# Refining a nanobody against BioC

BioC is a bacterial malonyl-CoA O-methyltransferase that acts early in biotin synthesis. The site considered here comprises one face of a helix, the neighbouring β-strands and the loops around them.

Target sequence: MESYRDFARVYDEFMDQTPYDEWLLNILNIFKEYKIDKDAQVLDLGCGTGKMARKLAREGYQVTAVDNSMDMLEIAASEEDDHILYVLQDMVSLELPQQVDAAVSICDCMNYILEEEDLKEAFRRVREFLKEDGVFVFDMNSHYKYKEILACNTFAEDREDASFIWDNFYDEEERINEYQLSLFIQNEQGTYNKYEELHLQKAYEQEEVVSFLYEAGFSSVRVLDAETMDEVKEDTQRLYYIAN

Starting nanobody (VHH) sequence: QVQLQESGGGLVQAGGSLRLSCAASGRTSDLPAMGWYRQAPGKEREFVATIIKIGTTNYADSVKGRFTISRDNAKNTVYLQMNSLKPEDTAVYYCAATTSKILVGAGGEETNYDYWGQGTQVTVSS

Modelled complex:
Amino acid sequence: MESYRDFARVYDEFMDQTPYDEWLLNILNIFKEYKIDKDAQVLDLGCGTGKMARKLAREGYQVTAVDNSMDMLEIAASEEDDHILYVLQDMVSLELPQQVDAAVSICDCMNYILEEEDLKEAFRRVREFLKEDGVFVFDMNSHYKYKEILACNTFAEDREDASFIWDNFYDEEERINEYQLSLFIQNEQGTYNKYEELHLQKAYEQEEVVSFLYEAGFSSVRVLDAETMDEVKEDTQRLYYIAN
Amino acid sequence: QVQLQESGGGLVQAGGSLRLSCAASGRTSDLPAMGWYRQAPGKEREFVATIIKIGTTNYADSVKGRFTISRDNAKNTVYLQMNSLKPEDTAVYYCAATTSKILVGAGGEETNYDYWGQGTQVTVSS
């Protein structure tokens, strides 16, 4: 999968603007607040190519890293790490060998669940495999981000050996954002190969997500602005949910 | 490459115990997961237990609390301690292993495992 690795690398460089070190620090502070021990069992739900899973493993956690893409997991598993178990599963039908002390899901993975009943089921599954005192930390894009920031806009960047075009179309009635990514990657002949991906994400209201978490059996839910780690505002673009 | 040899099977009375061993040889530098399956006469082969290199274990419901899987990573050897044996545990027990670092599902699917031993007979008399 050499061409897929080149695509994934370039995609990560252009599209994954996640400040992983800052997010790691936020997660570690939350784990300390909820008394999650340093060698705890941690679920990384929607691990992708394993960036956060490896950071958590380097901190000493025993990580179960779940994704429904074999291609992503093959890239993730290409690095040696004795503290990570990679698992190919859909989070809506999550089944783990044992319960975990904490769970994380980052980079708006939950927004990829397009049906409310599937999101509720994913939350129920996480609650089931999370120990009684465990904490679930995840982010989601806000409805404001889809409606007002992405807002059917086209974003584009042209760099030395690669370029992208990111088109958005937001359907307010169904609350689904379609985004089409076109990547142009320079090959060894100096011409460009075009790659296309279509992504669908669902905009959920904060109140819906909180309600679904309580329905799933969580006793406490906190919601923060992911940029400030403080109270949510009208123009918050990304939300941090902390469920216990 | 990878060859699996089971040992430790035999005849035992109900309520008794047996310990199975499975030694891996050949290209064994990295076996992320190993496990045990069993096949009773006239039945399909079924999952018993798996163990991951990092120590995580999974068990079939029918054996939880009675069977314990363990492994010695330095020797690439997996063990199955079977206690409180019942006649329905009578089967050929197969050792399985994979070189894949990725499990599908909870680890109980046979398709996770690339390498299989010839099996060892366990017979539990009433």

Residues are numbered sequentially along each chain, not by an antibody scheme. All structures and effects are computed, with outcomes taken from interface scores rather than experiments.

In the starting model, the binder's CDR3 lies against the target helix from M70 to A77 and forms backbone hydrogen bonds with the strand at Y86 and L88. CDR2 covers target L85 and loop residues D82, H83, P97 and Q98, while CDR1 approaches target E80. Each trial modifies the best design so far, the incumbent, and is compared with it.

## CDR3 along the helix and strand

Trial 1 makes the CDR3 mutation I102M, and the design ranks lower. Binder I102 rests against M70, L73, E74 and A77 of the target helix. Methionine is also hydrophobic, but longer and more flexible, so this patch may prefer isoleucine's compact shape. The mutant cannot be placed reliably on the target, leaving that idea unconfirmed. I102 stays.

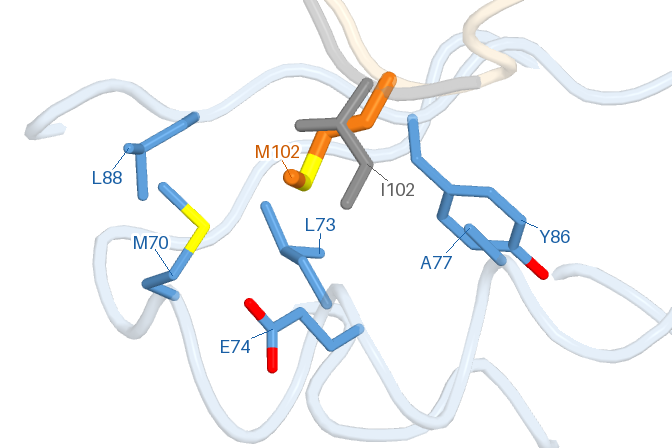
I102M beside target M70, L73, E74 and A77, with the old side chain in gray, the new one in orange and target residues in blue. The close-ups each come from a single predicted structure, whose polar contacts are dashed; the text counts only contacts that most of the models share.

Trial 2 tests V104I, which ranks about level with the incumbent. Valine and isoleucine both only graze target L88, so the extra carbon seems to find little to do. Binder A106 loses its contact with target E95 at no evident net cost. V104 is retained.

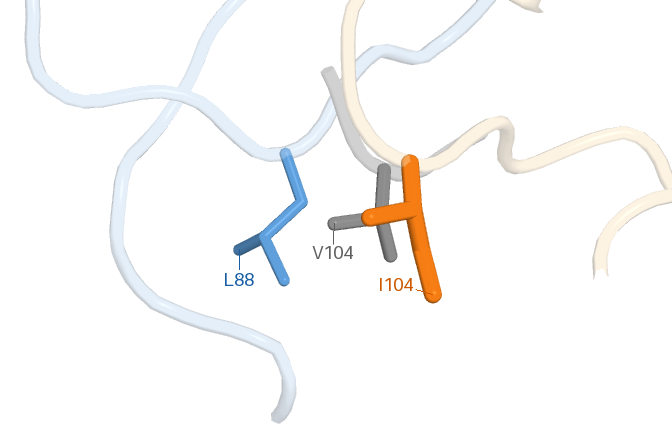
V104I next to target L88.

## CDR2 over the strands and loops

Trial 3 combines I52Y and I54H, and the pair is superior by the score. Binder Y52 keeps isoleucine's contact with target L85 and also reaches P97; aromatic rings often sit well against proline. Binder position 54 shifts from target D82 and H83 to Q62, H83 and L85. The broader coverage may explain the gain, though neither mutation can be credited alone. Both enter the incumbent.

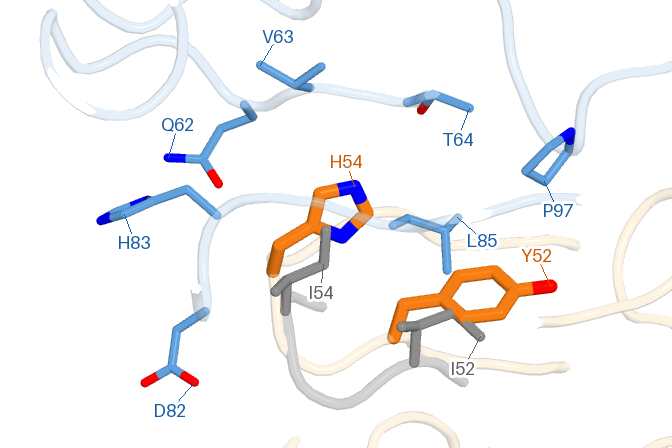
I52Y and I54H among target Q62, D82, H83, L85 and P97.

In trial 4, T57Q leaves the ranking essentially unchanged. Binder position 57 hydrogen-bonds to target Q98 through its backbone, which either residue can supply. That probably explains the tolerance, and T57 remains.

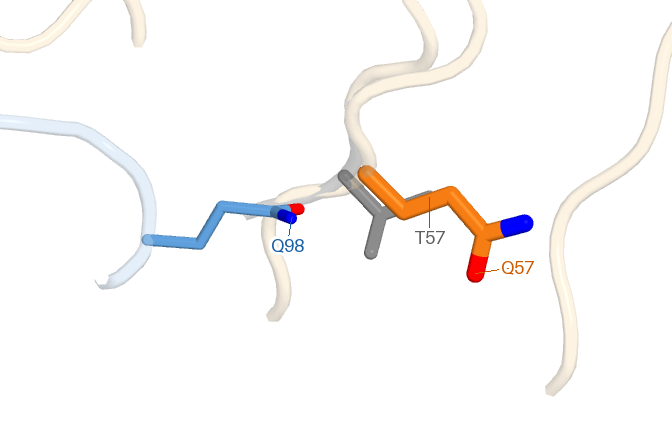
T57Q alongside target Q98.

## Where CDR2 and CDR3 meet the target

Trial 5 pairs H54W with G105K and is expected to hurt. Binder W54 still touches target H83 and L85, but exchanges Q62 for I84. In CDR3, the backbone hydrogen bond from G105 to target Q89 gives way to a glancing contact from lysine. Binder T56 and T57 also lose their hydrogen bonds to target Q41 and Q98, and binder A106 leaves target E95. Added bulk at either position may displace the loops. Neither mutation is kept.

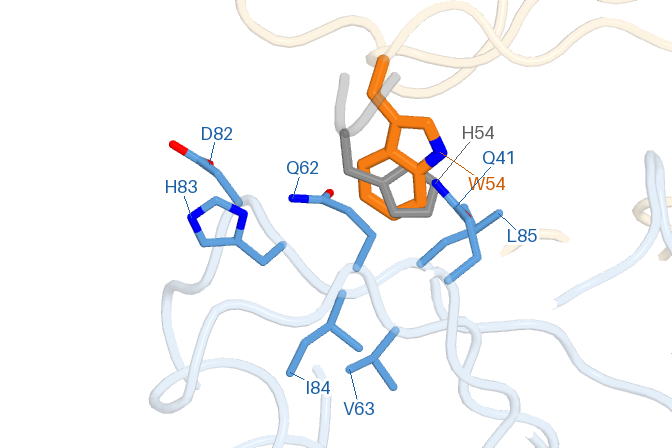
H54W near target Q62, H83, I84 and L85.

With H54I and T56R, trial 6 is inferior by the score. Of histidine's target partners, Q62, H83 and L85, binder I54 retains only H83. Binder T56 hydrogen-bonds to target Q41 and lies against P97 and Q98; arginine trades all of this for a hydrogen bond to target T64. CDR3 gains contacts with target L88, but binder Y52 and K53 lose their packing against target P97 and D82. The long arginine may unsettle CDR2, although this trial cannot separate the two mutations. The incumbent stands.

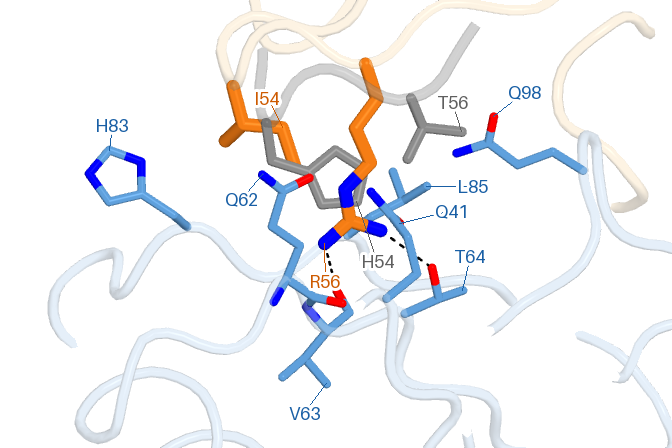
H54I and T56R with target Q41, Q62, T64, H83, L85 and Q98.

Trial 7 introduces I102L and ranks far lower. Isoleucine's fit against target M70, L73, E74 and A77 is replaced by a model too uncertain to read contacts from. Leucine is the same size but branches one carbon farther from the backbone. Together with the methionine result, this suggests that shape matters here beyond hydrophobicity. I102 is kept.

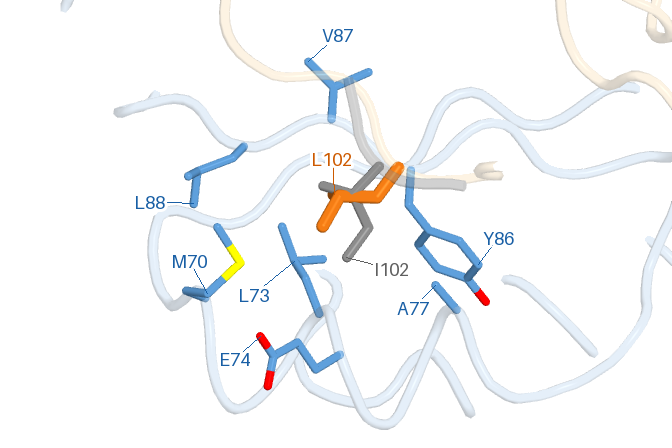
I102L at target helix residues M70, L73, E74 and A77.

## Around the acidic loop

Trial 8 makes D30H and H54I, which together are expected to help. In CDR1, binder D30 places a negative charge near target E80, whereas histidine lies against that glutamate and hydrogen-bonds to it. Binder I54 gives up target Q62, touches H83, I84 and L85, and bonds through its backbone to target Q41.

Nearby, binder K53 swaps a salt bridge with target D82 for hydrogen bonds to the backbone of D81 and I84, while binder T56 loses its bond to target Q41 and its contact with P97. Relief of charge repulsion is a plausible contributor, but is not isolated. Both mutations carry forward. H54I also appears in trial 6, a reminder that a pair's outcome is no verdict on each member.

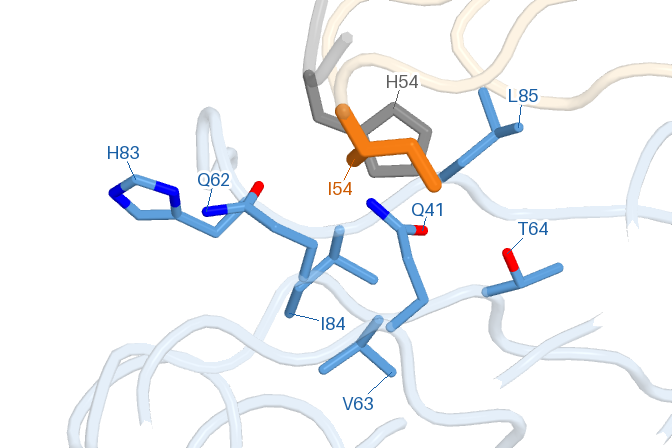
H54I beside target Q41, Q62, H83, I84 and L85.

The CDR3 mutation K101H, in trial 9, is inferior by the score. Binder K101 touches target A77 and forms a salt bridge with E80. Histidine stays against E80 and adds a backbone hydrogen bond with target Y86, but loses both A77 and the salt bridge. Binder K53 also reverts from its backbone partners to pairing with target D82. Histidine is shorter and mostly neutral, so it probably complements this acidic loop less well. K101 stays.

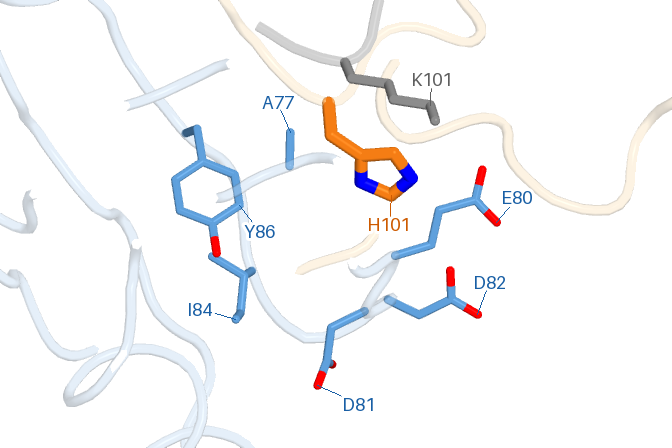
K101H with target A77, E80 and Y86.

Trial 10 tries I54D, which is expected to hurt greatly. Binder I54's contacts with target H83, I84 and L85 vanish, as does its bond to Q41, and aspartate merely brushes target Q62. Binder K53 and T57 lose hydrogen bonds too. A carboxylate is costly to bury and may also be repelled by the acidic loop. The incumbent keeps I54.

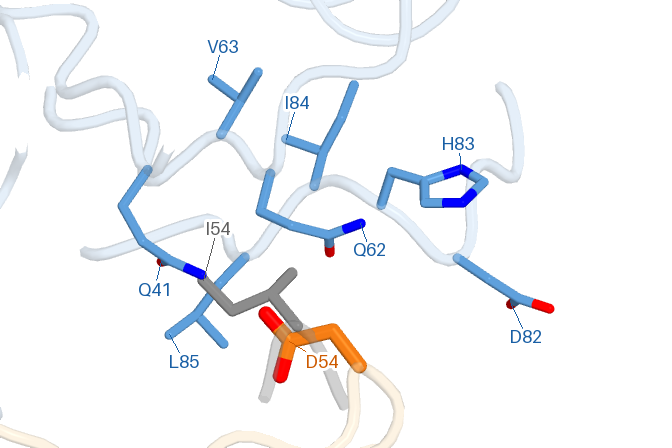
I54D among target Q41, Q62, D82, H83, I84 and L85.

In trial 11, K53N ranks higher. Binder K53 leans on target D82 and bonds to the backbone of D81 and I84; asparagine bonds to the backbone of D82 and I84. Its short amide suits exposed peptide groups and may let CDR2 settle closer, consistent with binder I54 now reaching target Q62. N53 joins the incumbent.

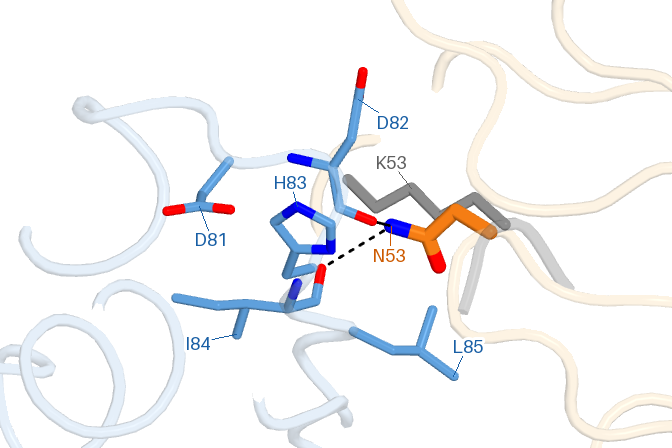
K53N along target D81, D82, H83 and I84.

## The strand surface around target L85

Trial 12 combines I54S and N58V and is far inferior by the score. Binder I54 by now covers target Q62, V63, H83, I84 and L85 and bonds to Q41, whereas serine only skims Q62 and H83. Binder position 58 touches target P97 with either side chain. Binder H30 loses contacts with target E80 and D82, and binder N53 its bond to target I84, although binder K101 gains one to the backbone of target E79. Lost packing at position 54 is the likelier cause, given trial 10, but V58 may contribute. Both mutations are dropped.

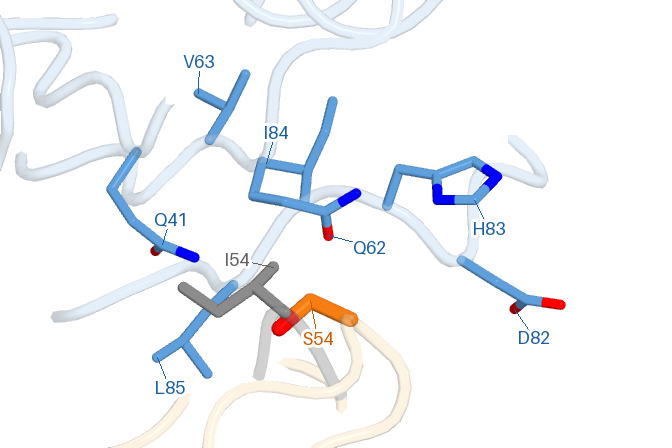
I54S facing target Q62, V63, H83, I84 and L85.

Trial 13, with I54G and K101R, ranks much lower. Glycine has no side chain to fill isoleucine's place and scarcely reaches target Q62 and D82. Arginine preserves the salt bridge with target E80 but loses A77. Binder H30 and N53 lose hydrogen bonds to target D82 and I84, while binder T56 gains one to target Q41. The pattern again suggests a need for bulk at position 54, without ruling out a cost from R101. The incumbent is unchanged.

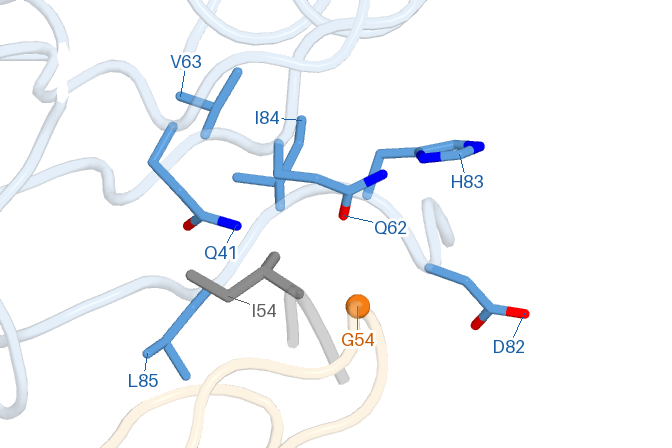
I54G near target Q62, D82, H83, I84 and L85.

Trial 14 places A106L in CDR3, and the result is superior by the score. Alanine touches target E95, while leucine instead reaches the hydrophobic cluster of L85, V87 and P97. Binder Y52 gives up target P97, and binder T56 changes from resting against target Q41 to hydrogen-bonding with it. Burying more nonpolar surface probably explains the gain, and L106 is adopted.

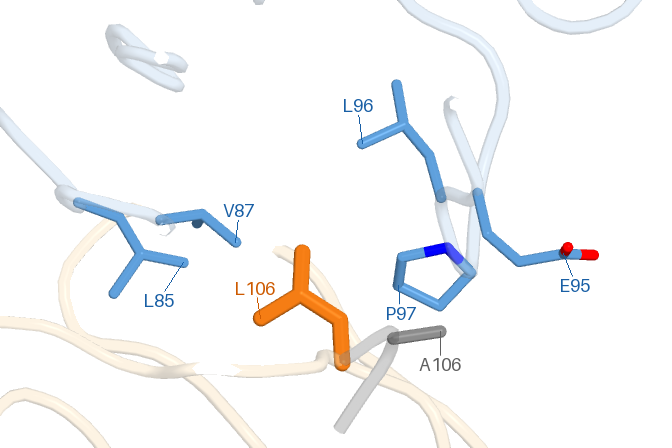
A106L with target L85, V87, E95 and P97.

## The interface as a whole

The best design is that of trial 14, which ranks far higher than the start and has a confidently predicted interface. It carries D30H, I52Y, K53N and A106L, with position 54 back at isoleucine.

Final sequence: QVQLQESGGGLVQAGGSLRLSCAASGRTSHLPAMGWYRQAPGKEREFVATIYNIGTTNYADSVKGRFTISRDNAKNTVYLQMNSLKPEDTAVYYCAATTSKILVGLGGEETNYDYWGQGTQVTVSS

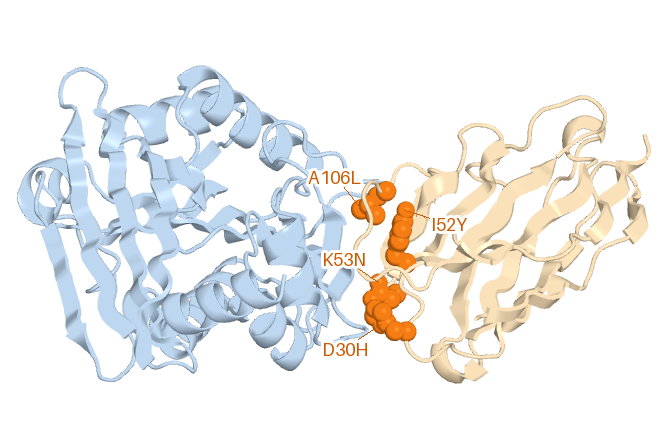
The final complex, with the target in pale blue, the binder in pale orange and side chains that differ from the start as orange spheres.

The predictions favor a hydrophobic centre, with binder Y52, I54, L103 and L106 gathered around target L85, and the backbone of binder L103 paired with target Y86 and L88. Against the helix, they prefer β-branched isoleucine at binder position 102.

At the acidic loop, they favor polar partners on the binder: the short amide of N53, the positive charge of K101 and, less certainly, histidine over aspartate at position 30. Binder T56 links target Q41 with P97 and Q98, while the mutations tried at binder positions 57 and 104 make little difference.

The predictions argue against methionine or leucine at binder position 102, histidine at 101, and acidic or probably very small residues at 54. Bulky W54, R56 and K105 also look unfavorable, though each is tested only as part of a pair.